# Mutating a nanobody against a Pseudoduganella RraB-domain protein

An aspartate on a β-strand sits in the middle of this site, offering its carboxylate to hydrogen-bond donors and positive charges. The target is a regulator of ribonuclease activity B (RraB) domain-containing protein from Pseudoduganella rivuli, and the binder is a nanobody. Every structure and every gain, loss or tie below was computed rather than measured.

Target sequence: MRKASLPMFNKFIIGCVLAATTLLANAQSPALAQDAQVIESLRKNGSDFTKHHRVDYFFVMPSEASAKAIAAELAAAGFAVQQIGVPPKQKTWEVHVQRLQLVQVDDMQATTIAFTTLAKKYGGDYDGWGAPAAK

Starting nanobody: QVKLEESGGGLVQAGGSLRLSCAASGSINSPNIRGWFRQAPGKEREFVADISASGKYTYYADSVKGRFTIYRDNYKNTVYLQMNSLKPEDTAVYYCNAYDRATGQNYWGQGTQVTVSS

Numbering runs sequentially along each chain, not by an antibody scheme. The aspartate is target Asp127, initially met by the nanobody's Ser54 in CDR2 and Arg101 in CDR3. Each trial mutated the best nanobody so far, which I call the template.

## CDR2 and CDR3 against the acidic strands

Trial 1, Ile33→Phe/Arg101→Tyr, gave much weaker computed binding. In CDR1, Ile33 had only grazed target Gln90, whereas Arg101 had rested against target Phe58 and formed salt bridges with Glu94 and Asp127. The variant could not be placed reliably. Losing the positive charge is a reasonable suspect, though the two mutations were not separated.

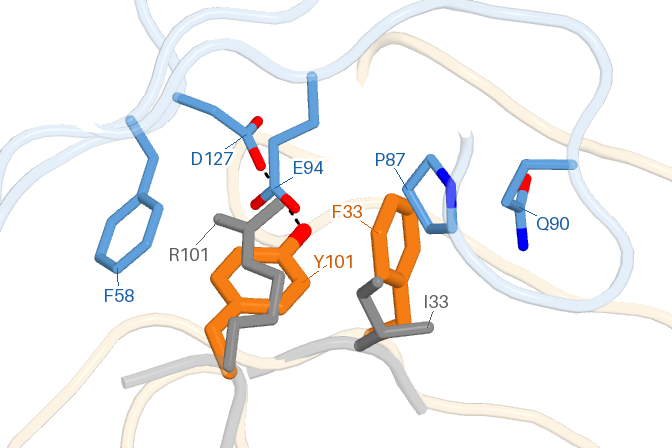
Arg101→Tyr and Ile33→Phe near target Phe58, Gln90, Glu94 and Asp127, with old side chains gray, new ones orange and target residues blue. Only one of the repeated predictions is pictured each time, with dashes for its possible hydrogen bonds; the description keeps to bonds found in a majority of the models.

Trial 2, Ala53→Tyr/Ser54→His/Arg101→Tyr, was predicted to reduce affinity. All three original residues had been near target Asp127, with Ser54 hydrogen-bonding through both backbone and side chain. No dependable pose emerged, so crowding by the new rings and loss of the arginine both remain possible causes.

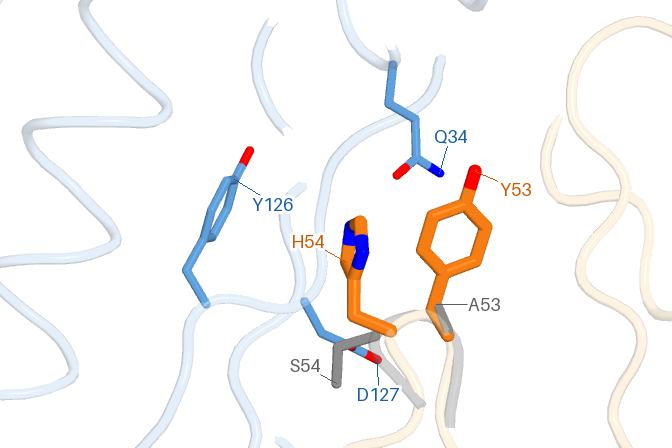
Ser54→His and Ala53→Tyr near target Gln34, Tyr126 and Asp127, with the variant overlaid on the earlier pose.

In trial 3, with Ser52→Asp/Tyr57→Ile in CDR2, the nanobody plausibly bound far worse in the model. Ser52 had lain at the edge of target Asp127, while Tyr57 had covered target Val60 and hydrogen-bonded to Asp125. The new pose was uncertain, but a carboxylate beside Asp127 could well be repelled.

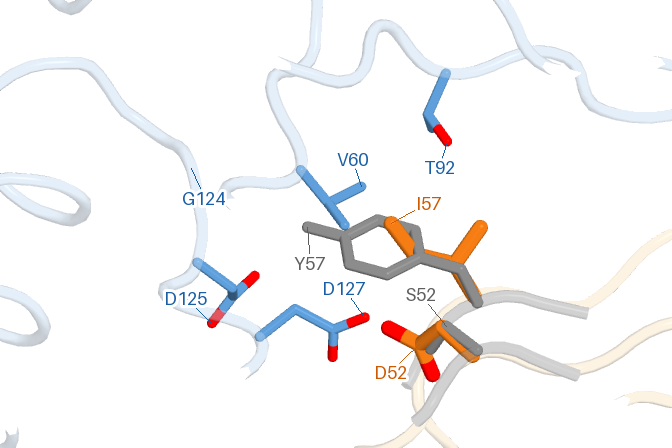
Tyr57→Ile and Ser52→Asp near target Val60, Asp125 and Asp127, with the variant overlaid on the earlier pose.

With Ala102→Glu in trial 4, predicted binding weakened sharply. This CDR3 alanine had sat against target Asp56, so glutamate would bring like charges together. That is an inference, since the variant had no trustworthy pose.

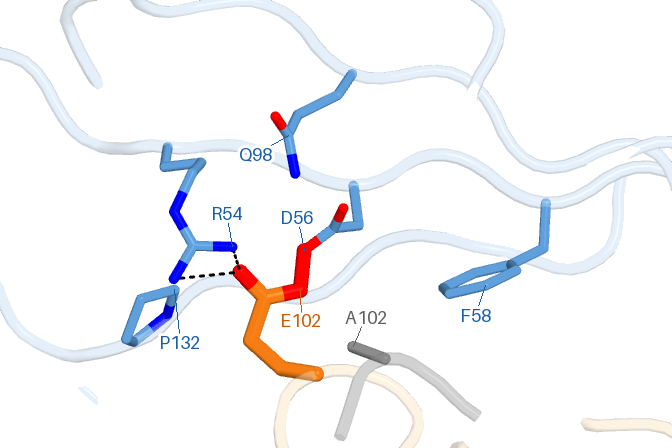
Ala102→Glu near target Arg54, Asp56 and Phe58.

Trial 5, Ala102→Met, computed as a weaker binder. Again no reliable pose replaced the alanine's contact with target Asp56. Because methionine is neutral, charge cannot explain both results; room is probably limited here too.

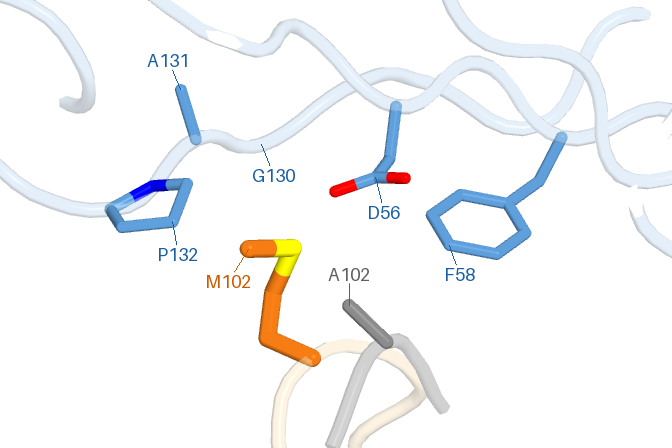
Ala102→Met near target Asp56, Phe58 and Pro132.

Trial 6, Arg101→Thr, came out as affinity-reducing in the prediction, with an unresolved pose. Threonine has neither the charge to pair with target Glu94 and Asp127 nor the length to lie along Phe58. This isolated mutation supported the suspicion that the arginine mattered. The starting nanobody remained the template.

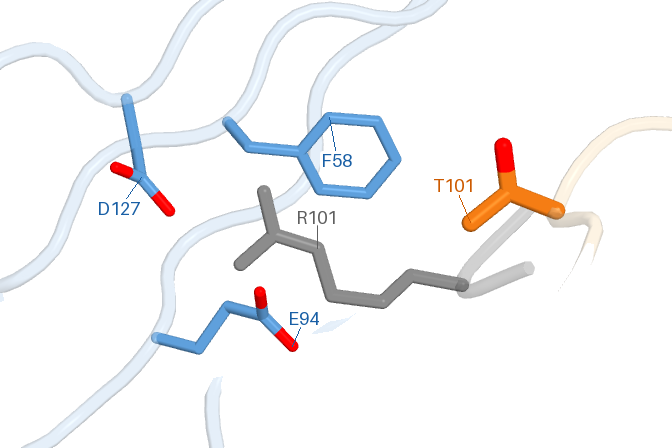
Arg101→Thr near target Phe58, Glu94 and Asp127, with the variant overlaid on the earlier pose.

In trial 7, Tyr57→Ser, the modelled nanobody bound better and became the template. Serine only brushed target Val60 and Asp125, giving up the tyrosine's packing and hydrogen bond, and nanobody Lys56 lost its salt bridge to Asp125. In exchange, the nanobody's Ser52 hydrogen-bonded to target Asp127, its Asn29 to target Asn45, and its framework Phe37 met target Lys89. Removing the ring may have let the rest settle more comfortably.

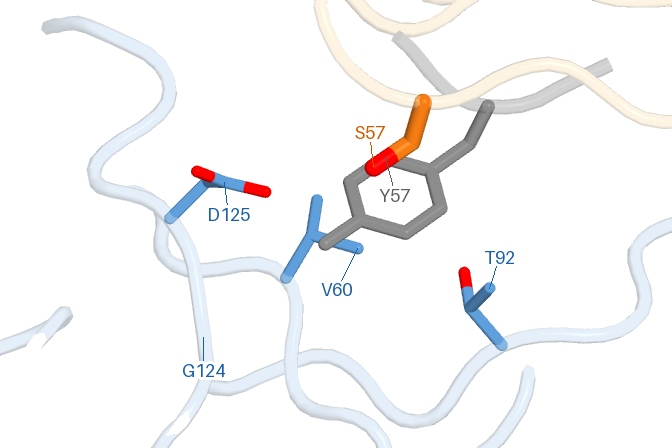
Tyr57→Ser near target Val60, Thr92 and Asp125.

## CDR1 and CDR2 around Trp129 and Asp127

With Pro31→Asn/Ser57→Tyr/Tyr99→Arg in trial 8, expected binding fell a long way. Pro31 in CDR1 had nestled against target Phe58, Gly128 and Trp129, but asparagine held no lasting contact. The restored Tyr57 covered target Val60 and Asp125, while Arg99 in CDR3 kept little of the tyrosine's contact with target Pro88. The pose shifted, and nanobody Asn29 lost its hydrogen bonds to target Asn45 and Ala131. No single mutation can be blamed.

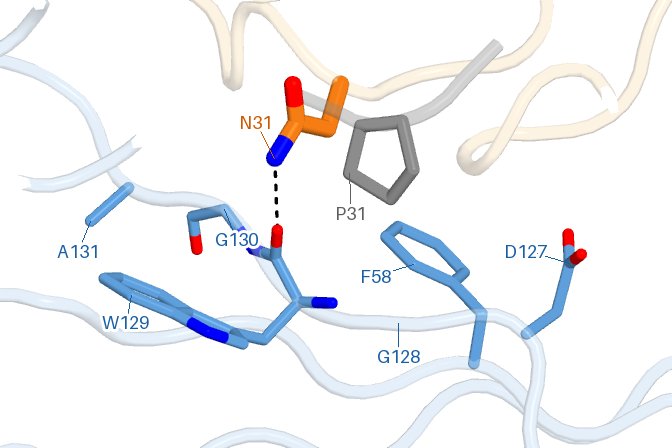
Pro31→Asn near target Phe58, Gly128, Trp129 and Gly130.

For trial 9, Ser54→Gly, the calculation gave weaker binding. Glycine kept the backbone hydrogen bond to target Asp127 but lost the side-chain bond and packing, and the nanobody adopted a different pose. The serine hydroxyl probably helped fix CDR2 on the carboxylate.

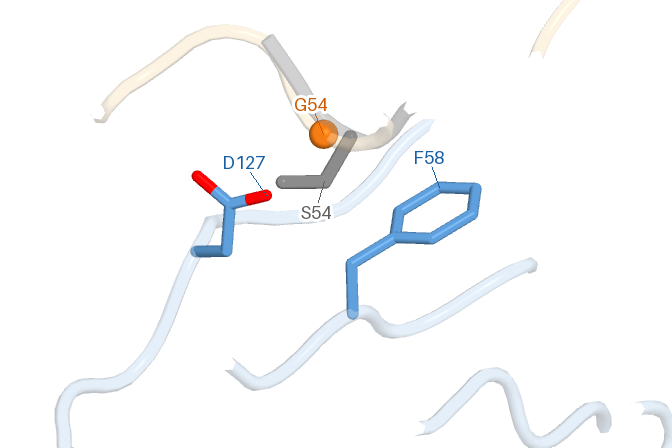
Ser54→Gly near target Phe58 and Asp127, with the old binder overlaid on the new pose.

Trial 10, Ser27→His, was predicted to enhance affinity and was carried forward. This CDR1 serine had scarcely reached target Asn45. Histidine lay against the target's helical Ser41, Leu42 and Asn45, and hydrogen-bonded to Ser41 and the Ala131 backbone. A polar ring seemed able to bridge helix and loop, outweighing losses that included the bond from nanobody Asn29 to target Asn45.

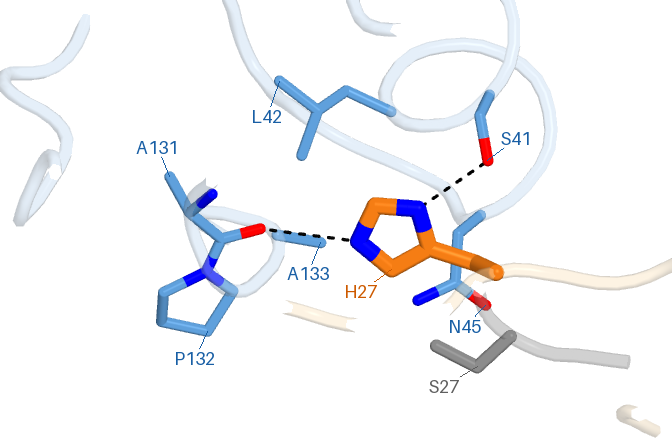
Ser27→His near target Ser41, Leu42, Asn45 and Ala131.

In trial 11, Pro31→Asn/Asp50→Arg, the model suggested a better binder, which became the template. This time Asn31 kept the proline's contact with target Phe58 and hydrogen-bonded to the Gly130 backbone, something proline cannot do. Arg50 in CDR2 preserved the aspartate's hydrogen bond to target Gln90 and added one to the Pro88 backbone. Nanobody His27 loosened as the backbones of neighboring Gly26 and Ile28 took over bonding to target Ser41. Credit belongs to the pair, and the contrast with trial 8 suggests that Asn31 depended on context.

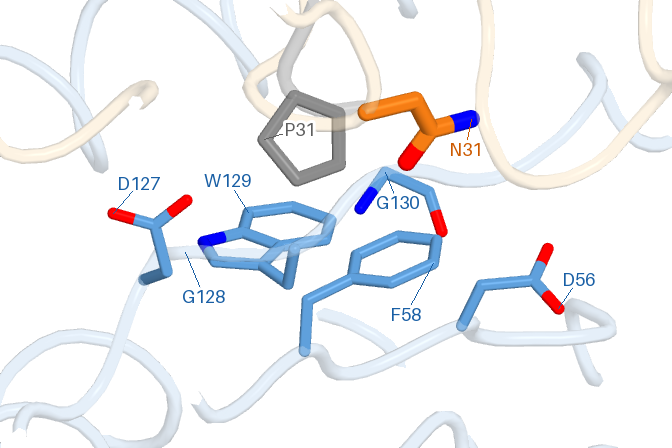
Pro31→Asn near target Phe58, Trp129 and Gly130.

With His27→Tyr/Asn31→Gln/Arg50→Asn in trial 12, predicted binding dropped steeply. Tyr27 leaned on target Asn45, where histidine had by now made only glancing contact. Gln31 traded target Phe58 and Gly130 for packing and a backbone hydrogen bond with Trp129. The shorter Asn50 lost the arginine's bonds to target Pro88 and Gln90, and nanobody Ser30 lost its bond to target Gln34. The new contacts apparently did not cover these losses.

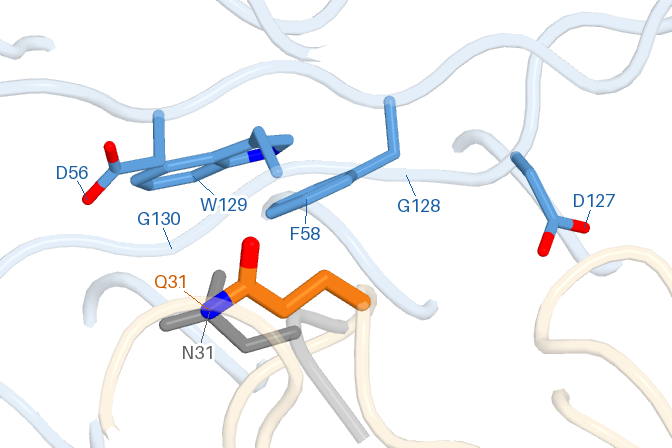
Asn31→Gln near target Phe58, Trp129 and Gly130.

Trial 13, Ser52→Lys/Tyr59→Thr/Arg101→Asn, had far weaker computed binding. It replaced the serine bonded to target Asp127, the CDR2 tyrosine engaging target Gln90 and Thr92, and the arginine paired with target Glu94 and Asp127. With no credible pose, their separate costs were unknown.

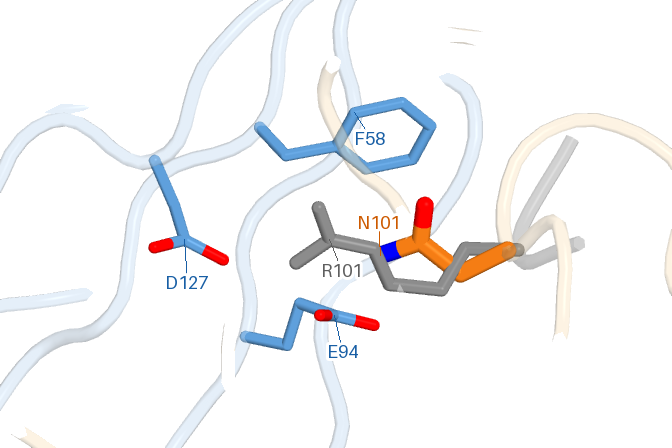
Arg101→Asn near target Phe58, Glu94 and Asp127, with the variant overlaid on the earlier pose.

Trial 14, Ser52→Tyr, was strongly affinity-reducing in the prediction. Tyrosine gave up the serine's hydrogen bond to target Asp127, although it lay against Val60, Glu94 and Asp127 and bonded to Gln90 and Glu94. The pose moved, and nanobody Gly26 and Ile28 released target Ser41. Accommodating the ring probably pulled CDR1 off the helix.

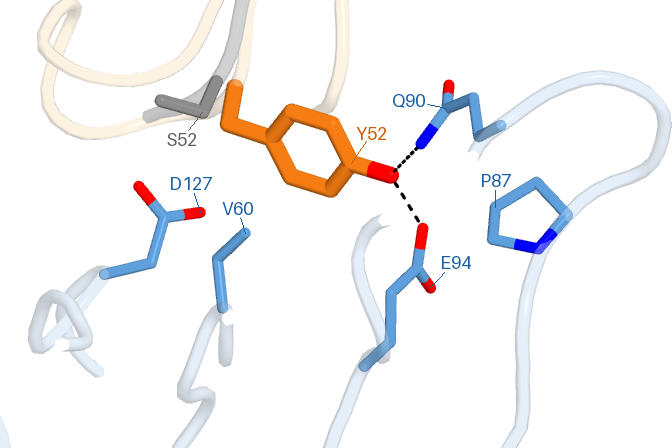
Ser52→Tyr near target Val60, Gln90, Glu94 and Asp127.

In trial 15, Ala53→Gly, the modelled nanobody bound about the same, so the template stood. Glycine lost the alanine's packing against target Asp127 but retained the backbone hydrogen bond, while nanobody Ser30 rearranged its contacts with target Gln34 and Trp129. The backbone seemed to matter more than the methyl group.

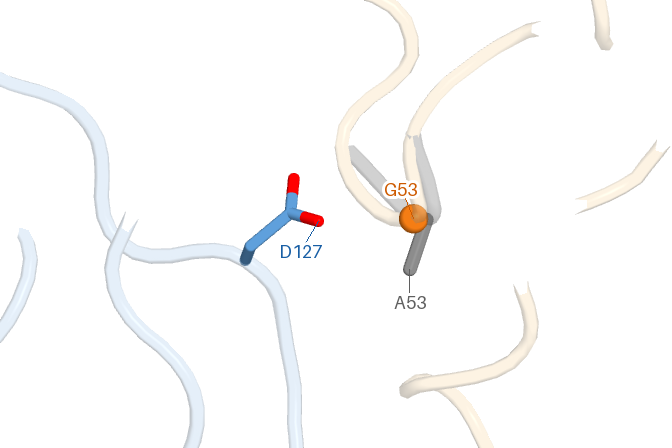
Ala53→Gly beside target Asp127.

With Ser30→Gly/Arg34→Thr/Gln105→Arg in trial 16, predicted binding improved, and all three were kept. Gly30 retained the serine's backbone hydrogen bond to target Trp129 but lost its packing there and its bond to target Gln34. Nanobody positions 34 in CDR1 and 105 in CDR3 made no persistent target contact before or after. Framework Tyr75 gained contact with target Ser29, while nanobody Ile28 lost its packing against target Ser41. These contacts do not readily explain the gain.

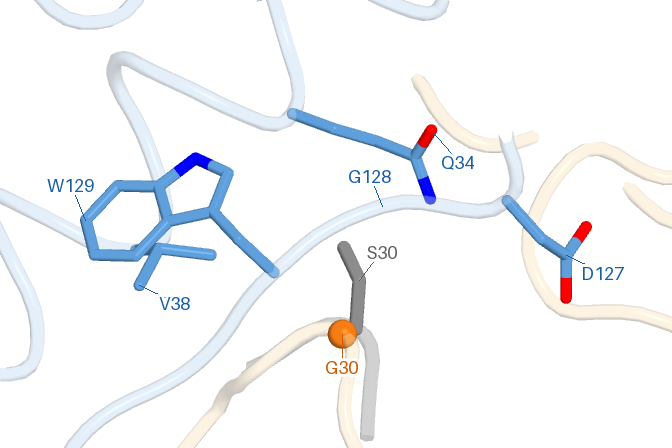
Ser30→Gly near target Gln34, Gly128 and Trp129.

Trial 17, Ser52→Lys, computed as much weaker binding. Lysine formed a salt bridge with target Glu94 and lay against Asp127, but the serine's hydrogen bond disappeared. The backbone bonds from nanobody Gly26 to target Ser41 and from nanobody Gly30 to target Trp129 also broke. As with tyrosine, a larger residue seemed to gain local contacts at CDR1's expense.

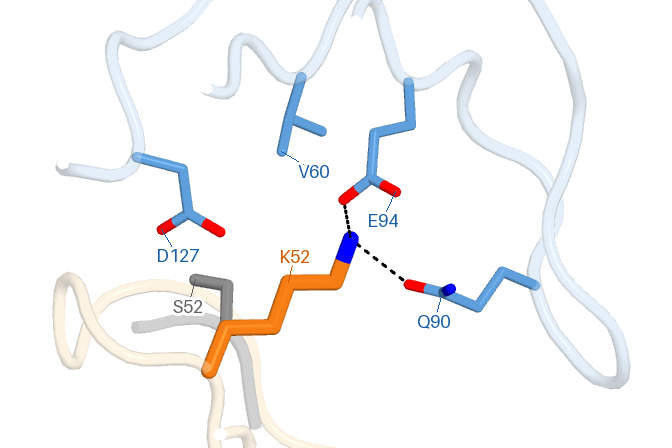
Ser52→Lys near target Val60, Glu94 and Asp127.

## The interface as a whole

The best design came from trial 16 and carried Ser27→His/Ser30→Gly/Pro31→Asn/Arg34→Thr/Asp50→Arg/Tyr57→Ser/Gln105→Arg. It was predicted to bind far better than the start, with a confidently modelled interface.

Final nanobody: QVKLEESGGGLVQAGGSLRLSCAASGHINGNNITGWFRQAPGKEREFVARISASGKSTYYADSVKGRFTIYRDNYKNTVYLQMNSLKPEDTAVYYCNAYDRATGRNYWGQGTQVTVSS

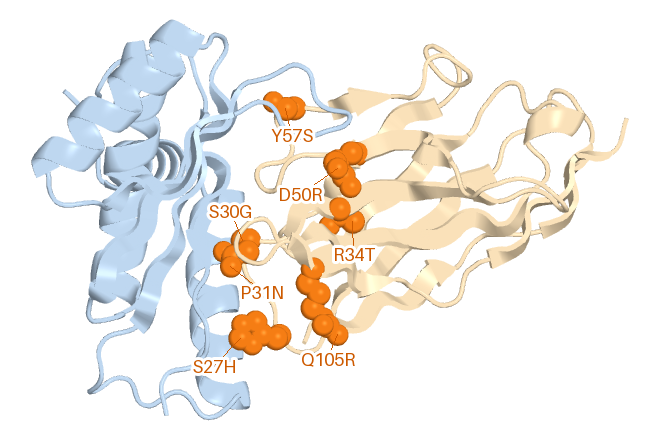
The final complex, with the target pale blue, the binder pale orange and side chains that differ from the start as orange spheres.

The predictions favor surrounding target Asp127 with small CDR2 residues: serines at 52 and 54, and alanine or glycine at 53 donating a backbone hydrogen bond. They favor a long cation, nanobody Arg101, spanning target Phe58, Glu94 and Asp127, with a small Ala102 beside target Asp56. Serine was preferred to tyrosine at nanobody position 57.

Around that core, the favored CDR1 bonded through its backbone to target Ser41 and Trp129, with Asn31 reaching target Gly130. Histidine helped at nanobody position 27, although its contacts later faded. The nanobody's Arg50 and Tyr59 met the target's Gln90 loop, and framework Asn74, Tyr75 and Asn77 lined the helix around target Gln37, though those three were never mutated.

The predictions argue against removing Arg101 or the Ser54 hydroxyl, enlarging nanobody positions 52 or 102, and probably against adding acids beside the target's carboxylates. Even a new salt bridge was a poor trade when CDR1 lost its backbone bonds along the way.